The target was the bacterial addiction module toxin RelE.

Target sequence: MDWRVVYFREASGRSPVETFIDGLAIEEKVEITVGIDMLRSHGISLGRPWVAPLGKGLWELRIRSRRQLRILYFLHTEKTFVLLHGFVKKTREVPQSEIQIAARRMKQYLGR

Starting nanobody, numbered sequentially along the chain: EVQLVESGGGLVQAGGSLRLSCVASGITIENNALAWYRQPPGNERDWVATIIKGNTYYADSVKGRFTVSRDNAKNTLYLQMNSLEPEDTATYYCWDFLYQIWGQGTLVTVSS

Structure prediction before any mutation:
Amino acid sequence: MDWRVVYFREASGRSPVETFIDGLAIEEKVEITVGIDMLRSHGISLGRPWVAPLGKGLWELRIRSRRQLRILYFLHTEKTFVLLHGFVKKTREVPQSEIQIAARRMKQYLGR
Amino acid sequence: EVQLVESGGGLVQAGGSLRLSCVASGITIENNALAWYRQPPGNERDWVATIIKGNTYYADSVKGRFTVSRDNAKNTLYLQMNSLEPEDTATYYCWDFLYQIWGQGTLVTVSS
Repeated sequence: MDWRVVYFREASGRSPVETFIDGLAIEEKVEITVGIDMLRSHGISLGRPWVAPLGKGLWELRIRSRRQLRILYFLHTEKTFVLLHGFVKKTREVPQSEIQIAARRMKQYLGR
Repeated sequence: EVQLVESGGGLVQAGGSLRLSCVASGITIENNALAWYRQPPGNERDWVATIIKGNTYYADSVKGRFTVSRDNAKNTLYLQMNSLEPEDTATYYCWDFLYQIWGQGTLVTVSS
């Protein structure tokens, strides 16, 4: 099953998720690579504990490494996941501020 | 039931070599992302190596000395450990990222 994974990009061409990944230790980069590959390979069949819904079409990809890493994403048309925001989760719940960043980027991606 | 069983640990002299095996049952590991971790006595579990499809990744402390591989016909993950050092002493665990399961571990003791 061929699912596509694309990175949200700002007008400059920069991807916030790529920038986040570039700042990580090698082990964390490898773990994120596994998580993204699982999205690409399994698509919407990928379930808990790897992914969870955040509401309003947003999802979190959960990467367990030395730290709790999260990539927030949404499913766009044509079997495409768009990676919006990456961060280190330091609280039990995903902070509303992180969700707001992802929601804003999703709106930008969709042209709304 | 899905199981991972590590074997091949033991006592080895510094500078020696050892090959660990992780046999999977109840699942097929072909194309799964798989990893080796180790837990030194009294310490936290550390990442050692990961294999994702045809790509391999290693912690800096083992790069050049350890090689991760898989044999799909035997449904087995391997870790070839060369030039062993006393700091390699640990219980070694294999991990399947898709199913999020650990083996029970195999103890490696490297004496000087």

All structures and binding effects here were predicted rather than measured, and they could be wrong.

L98H was predicted to make binding weaker. Leu98, in the binder's CDR3, had rested against the target's Met38 and His42 while its backbone hydrogen-bonded to Trp50. With histidine there, no reliable complex emerged. A polar ring may have been a poor match for this largely nonpolar patch, and the starting design remained the template.

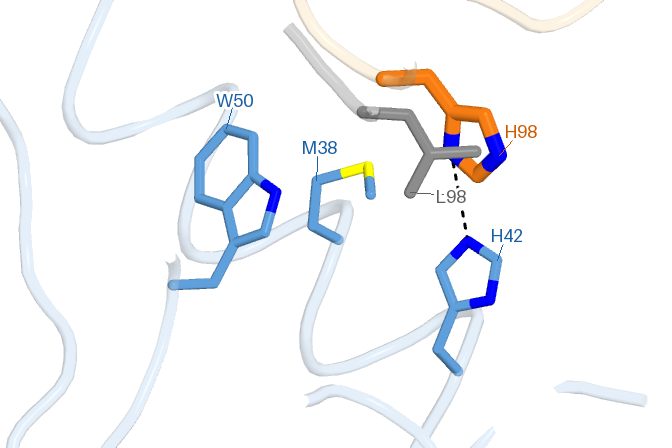
L98H beside the target's Met38, His42 and Trp50, with the old side chain gray, the new one orange and target residues blue. These views use one predicted model apiece and draw its polar contacts as dashes; a bond that most other predictions lack is treated as absent in the text.

The L98F mutant was expected to bind more avidly than the template. Phenylalanine kept the contacts with Met38 and His42, although the backbone hydrogen bond disappeared, as did packing of the binder's Phe97 on Trp50 and Gln100 on Pro49. A broader nonpolar surface against methionine and histidine plausibly outweighed those losses. This mutant became the template.

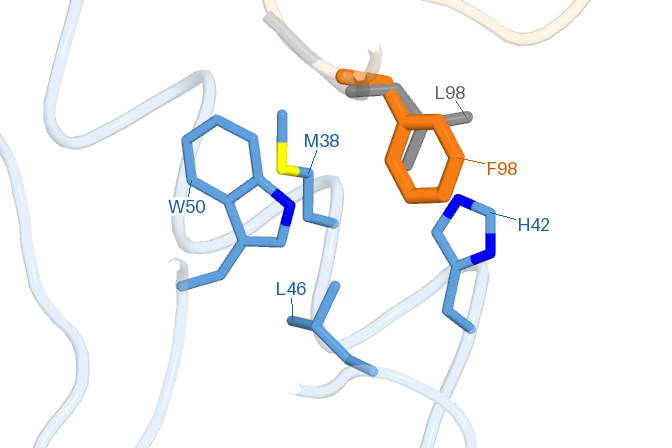
L98F with the target's Met38, His42, Leu46 and Trp50.

The predicted binding call for F98R was a large loss. Where phenylalanine had lain against Met38 and His42, arginine gave no trustworthy placement of the binder. Burying a charge costs its favorable interactions with water, and this patch probably offered little in return. Phe98 stayed.

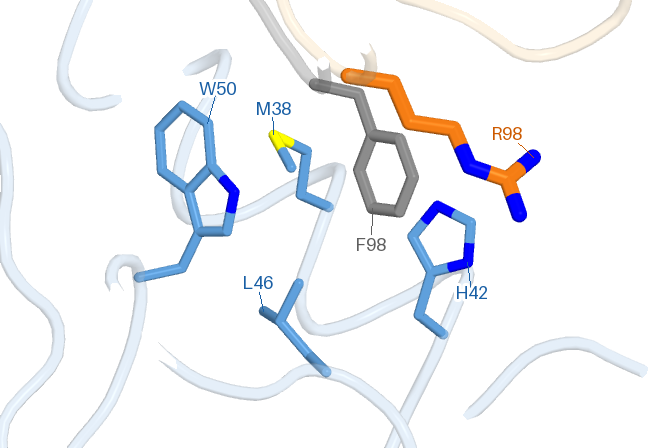
F98R near the target's Met38, His42, Leu46 and Trp50.

Together, T28N and F97Y made predicted binding stronger. Neither threonine nor asparagine at CDR1 position 28 touched the target consistently, and Tyr97 in CDR3 sat on the target's Val34 just as phenylalanine had. The contacts did not explain the gain, and neither substitution was tested alone. Both entered the template.

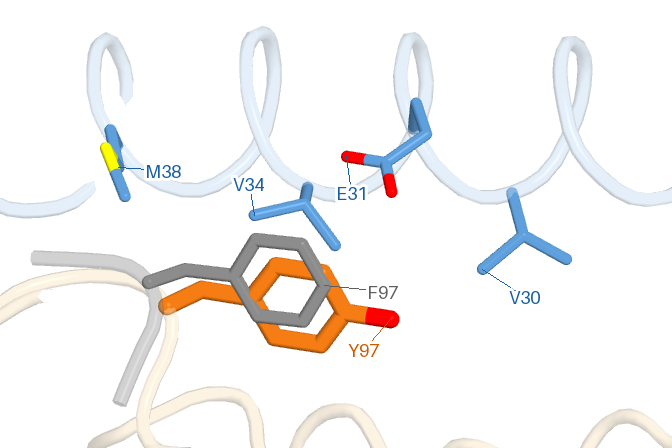
F97Y among the target's Val30, Glu31, Val34 and Met38.

The I52L mutant was modelled as a more avid binder than the template. Both side chains at this CDR2 position packed against Thr33, Val34 and Asp37 on a target helix. Leucine is as large as isoleucine but branches farther from the backbone, so the improvement may have come from a better fit to the same surface. Leu52 was carried forward.

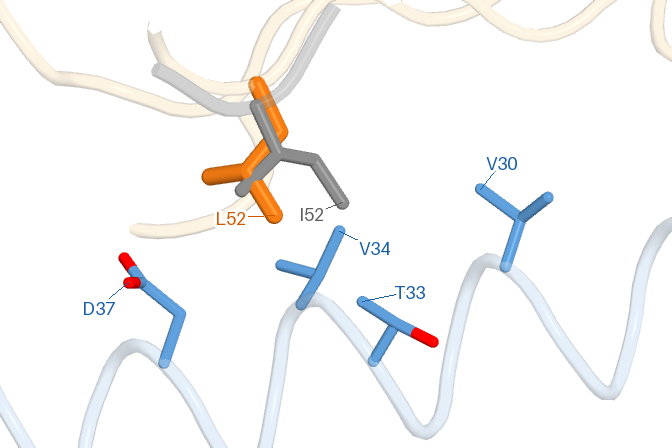
I52L alongside the target's Val30, Thr33, Val34 and Asp37.

For L52D with Q100K, the computed call was a large loss of binding. Asp52 gave up leucine's contact with Thr33 and put a negative charge beside the target's Asp37. The binder's salt bridges from Lys53 to Asp37 and from Asp46 to Arg66 both vanished. Lys100 in CDR3 leaned on Pro49 and Trp50, which glutamine had only grazed, and the binder's Tyr97 reached Glu31. Repulsion at position 52 was the likeliest cause, though the pairing left that unproven. Neither substitution was kept.

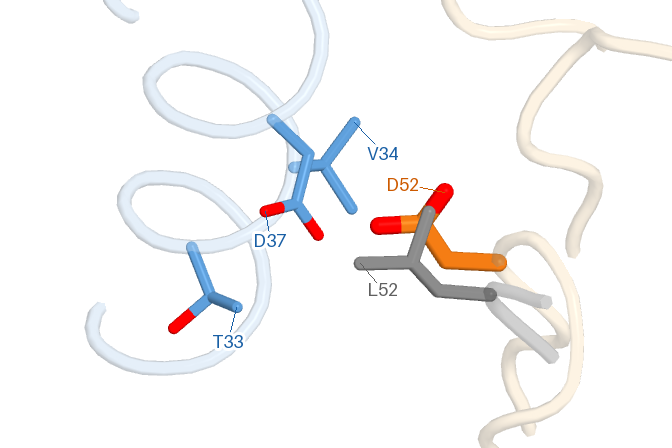
L52D facing the target's Thr33, Val34 and Asp37.

G54E combined with Q100R made no appreciable difference to predicted binding. Position 54 in CDR2 had no lasting target contact before or after. Arg100 lay more fully on Pro49 and Trp50 than glutamine had, but it also approached the target's Arg64, so repulsion may have offset the added packing. The template was unchanged.

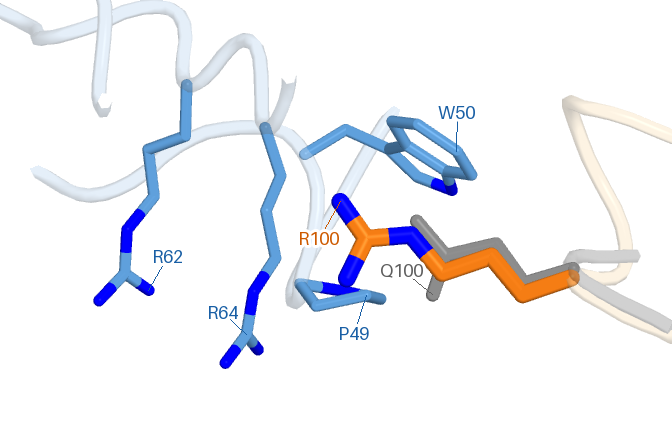
Q100R with the target's Pro49, Trp50, Arg62 and Arg64.

The mutant carrying Y57V and F98L was expected to bind far less avidly than the template. Val57 in CDR2 retained tyrosine's contact with Val30 and added Ile26. Leu98 held Met38 and His42 but missed Trp50, which Phe98 reached in this template. Elsewhere, the binder's Tyr97 picked up Glu31 and Trp50 and its Gln100 met Pro49, while the Asp46 salt bridge to Arg66 broke. The new contacts evidently did not make up for removing two aromatic rings. Leucine had already fared worse than phenylalanine at 98, so valine's share was uncertain, and both were dropped.

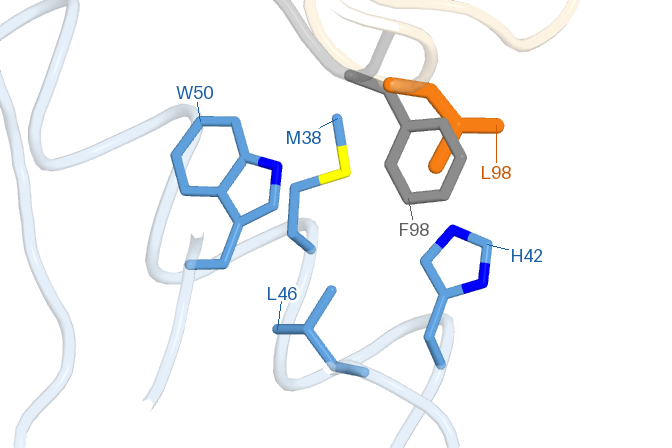
F98L against the target's Met38, His42, Leu46 and Trp50.

The modelled call for Y57H with F98Y was a steep loss of binding. The template's Tyr57 had covered Val30, and its Phe98 had covered Met38, His42 and Trp50, but the mutant could not be placed with confidence. Each substitution brought polar atoms toward a nonpolar contact, so either might have been responsible. Neither was retained.

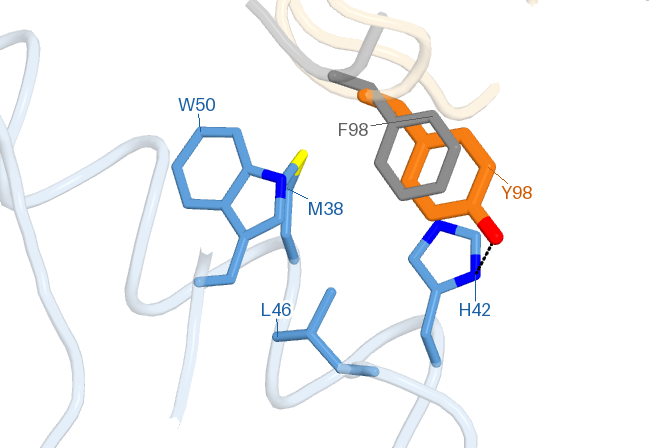
F98Y shown with the target's Met38, His42, Leu46 and Trp50.

T50S made predicted binding much weaker. The binder's Thr50, in CDR2, had pressed against Val30, whereas serine scarcely reached it. The two residues differ by a single methyl group, which suggested that this small piece of nonpolar surface filled an important space against the helix. Threonine stayed.

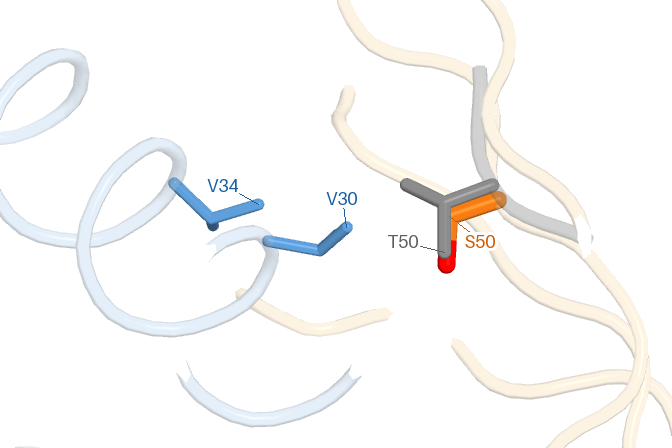
T50S next to the target's Val30 and Val34.

The N31G mutant was expected to bind about as well as the template. Neither residue at this CDR1 position engaged the target steadily, so removing the side chain apparently cost the interface nothing. The template kept Asn31.

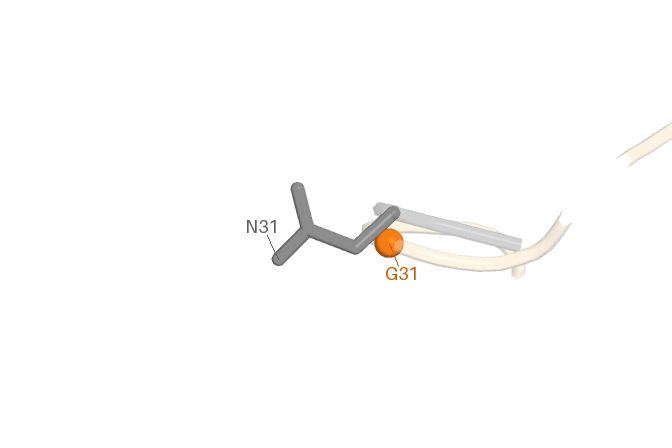
N31G, with no target residue near enough to be drawn.

The computed binding call for G54E alone was essentially no change. Like glycine, glutamate formed no persistent contact with the target, and it was not adopted. This also suggested that Q100R had been roughly neutral in the earlier pair, rather than masking an effect at position 54.

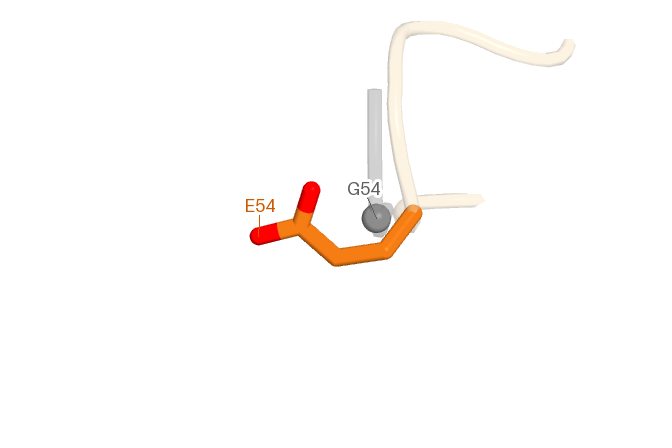
G54E, with no target residue within drawing range.

A33F was predicted to make binding far weaker. The binder's Ala33, in CDR1, had sat directly against Val34, and the phenylalanine mutant yielded no dependable complex. Although both residues are nonpolar, a space that suited a methyl group probably had no room for a ring. Alanine was retained.

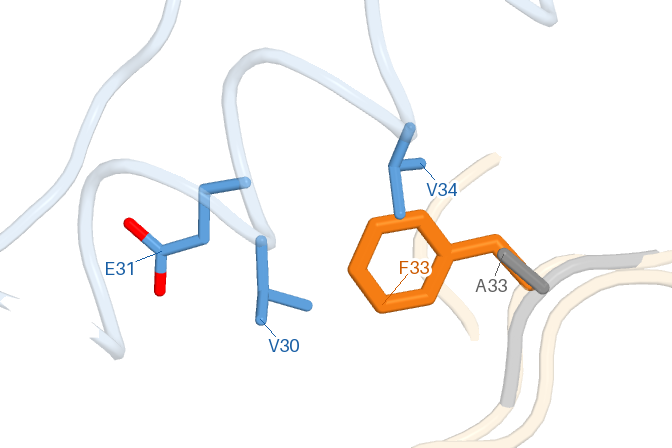
A33F laid onto the earlier design's pose, with the target's Val30, Glu31 and Val34.

The Y58L and Y97R double mutant was modelled as binding much less avidly than the template. Tyr58 in CDR2 had only brushed the target's Ile26, while Tyr97 had packed on Val34. The mutant had no convincing binding geometry. Replacing a ring with a charge over Val34 seemed the more disruptive step, but an effect of Leu58 on the nanobody itself could not be excluded. Both tyrosines stayed.

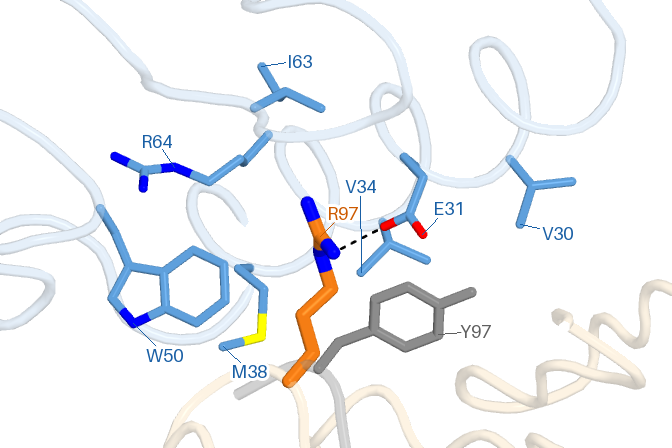
Y97R with the target's Val30, Glu31, Val34, Met38, Trp50, Ile63 and Arg64.

For Y57F with Q100I, the predicted binding call was little or no change. Phe57 covered Val30 as tyrosine had, and Ile100 settled on Trp50 in place of glutamine's glancing contacts with Pro49 and Trp50. Unless the two effects cancelled, the hydroxyl at 57 was dispensable and extra packing at 100 brought little. The template stood.

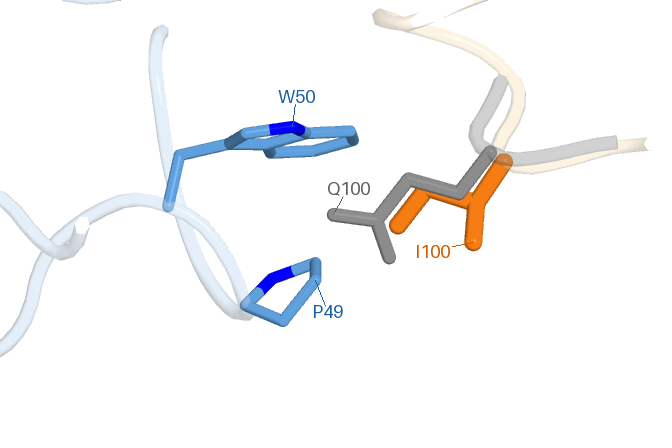
Q100I beside the target's Pro49 and Trp50.

Y57H on its own made computed binding much weaker. Histidine still touched Val30, so no missing contact explained the drop. Its smaller, more polar ring probably covered the valine less well than tyrosine or phenylalanine did, and Tyr57 was kept. Because this substitution could account for the earlier loss with F98Y, the effect of tyrosine at 98 remained unresolved.

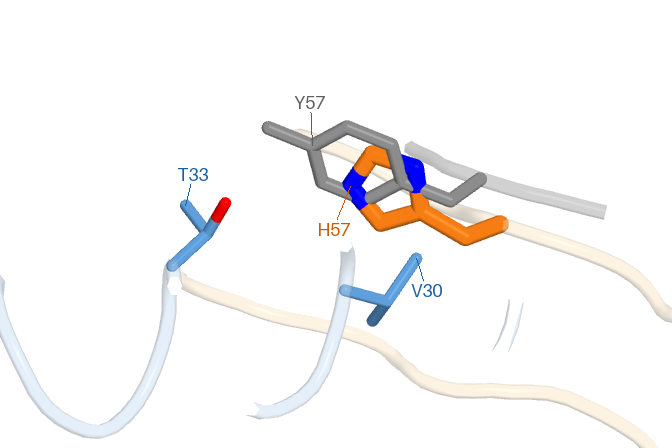
Y57H near the target's Val30 and Thr33.

The L52K mutant was expected to bind far less avidly than the template. Lys52 stayed on Val34 and formed a salt bridge with Asp37, but it lost Thr33, and the binder's Lys53 lost its own bridge to Asp37. Tyr97 gained a contact with Glu31. One salt bridge had thus replaced another at the expense of leucine's packing. With both charges faring badly here, the position appeared to need a nonpolar side chain, and Leu52 stayed.

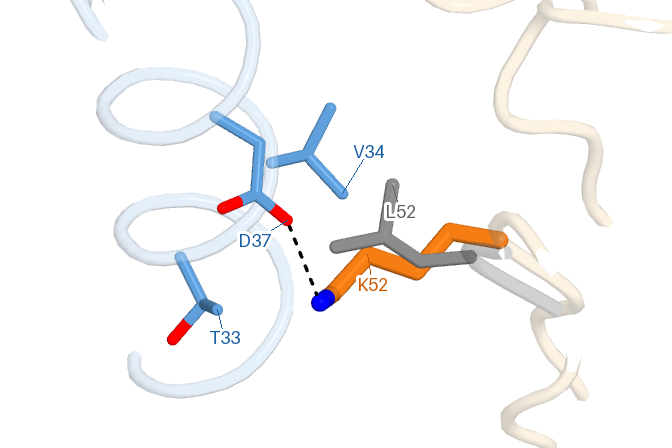
L52K against the target's Thr33, Val34 and Asp37.

The modelled binding call for Q100E was a loss. Glutamate packed on Trp50, which glutamine had touched only lightly along with Pro49, but the binder's Asp46 lost its salt bridge to Arg66. A negative charge here may have shifted the binder slightly, although the contacts did not show how. Gln100 was retained.

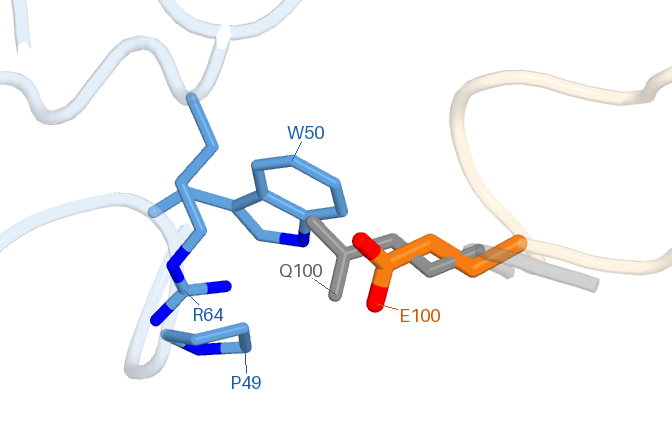
Q100E with the target's Pro49, Trp50 and Arg64.

The best design overall carried T28N, I52L, F97Y and L98F. It was predicted to bind far better than the starting nanobody, with a confidently modelled interface.

Final sequence: EVQLVESGGGLVQAGGSLRLSCVASGINIENNALAWYRQPPGNERDWVATILKGNTYYADSVKGRFTVSRDNAKNTLYLQMNSLEPEDTATYYCWDYFYQIWGQGTLVTVSS

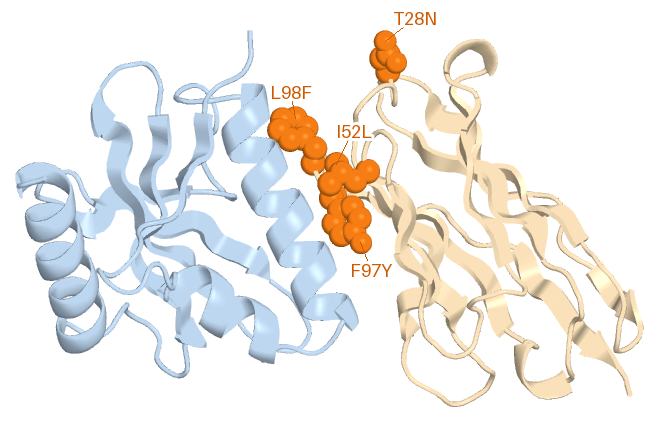
The whole final complex, with the target pale blue, the binder pale orange and side chains that differ from the start as orange spheres.

Taken together, the predictions favored close nonpolar packing along the target's helical face. Its Val30 was covered by the binder's Trp47, which also met Ile26 and Glu27, by Thr50 with its methyl group, and by a six-membered ring at 57. The target's Val34 was best served by a small residue at 33, leucine at 52 and an aromatic residue at 97. The patch formed by Met38, His42 and Trp50 favored phenylalanine at 98.

Polar contacts accompanied this core: the binder's Tyr37 hydrogen-bonded to Glu27 and Glu31, Lys53 paired with Asp37, and the framework residues Glu44 and Asp46 paired with Arg66. These were never substituted, but they looked worth preserving. Binder positions 31 and 54 tolerated the changes tried, and 100 appeared to accept arginine or isoleucine without benefit. The predictions argued against bulk at 33, serine at 50, histidine at 57 or 98, glutamate at 100, and charge at 52, 98 or probably 97, even when that charge could form a salt bridge.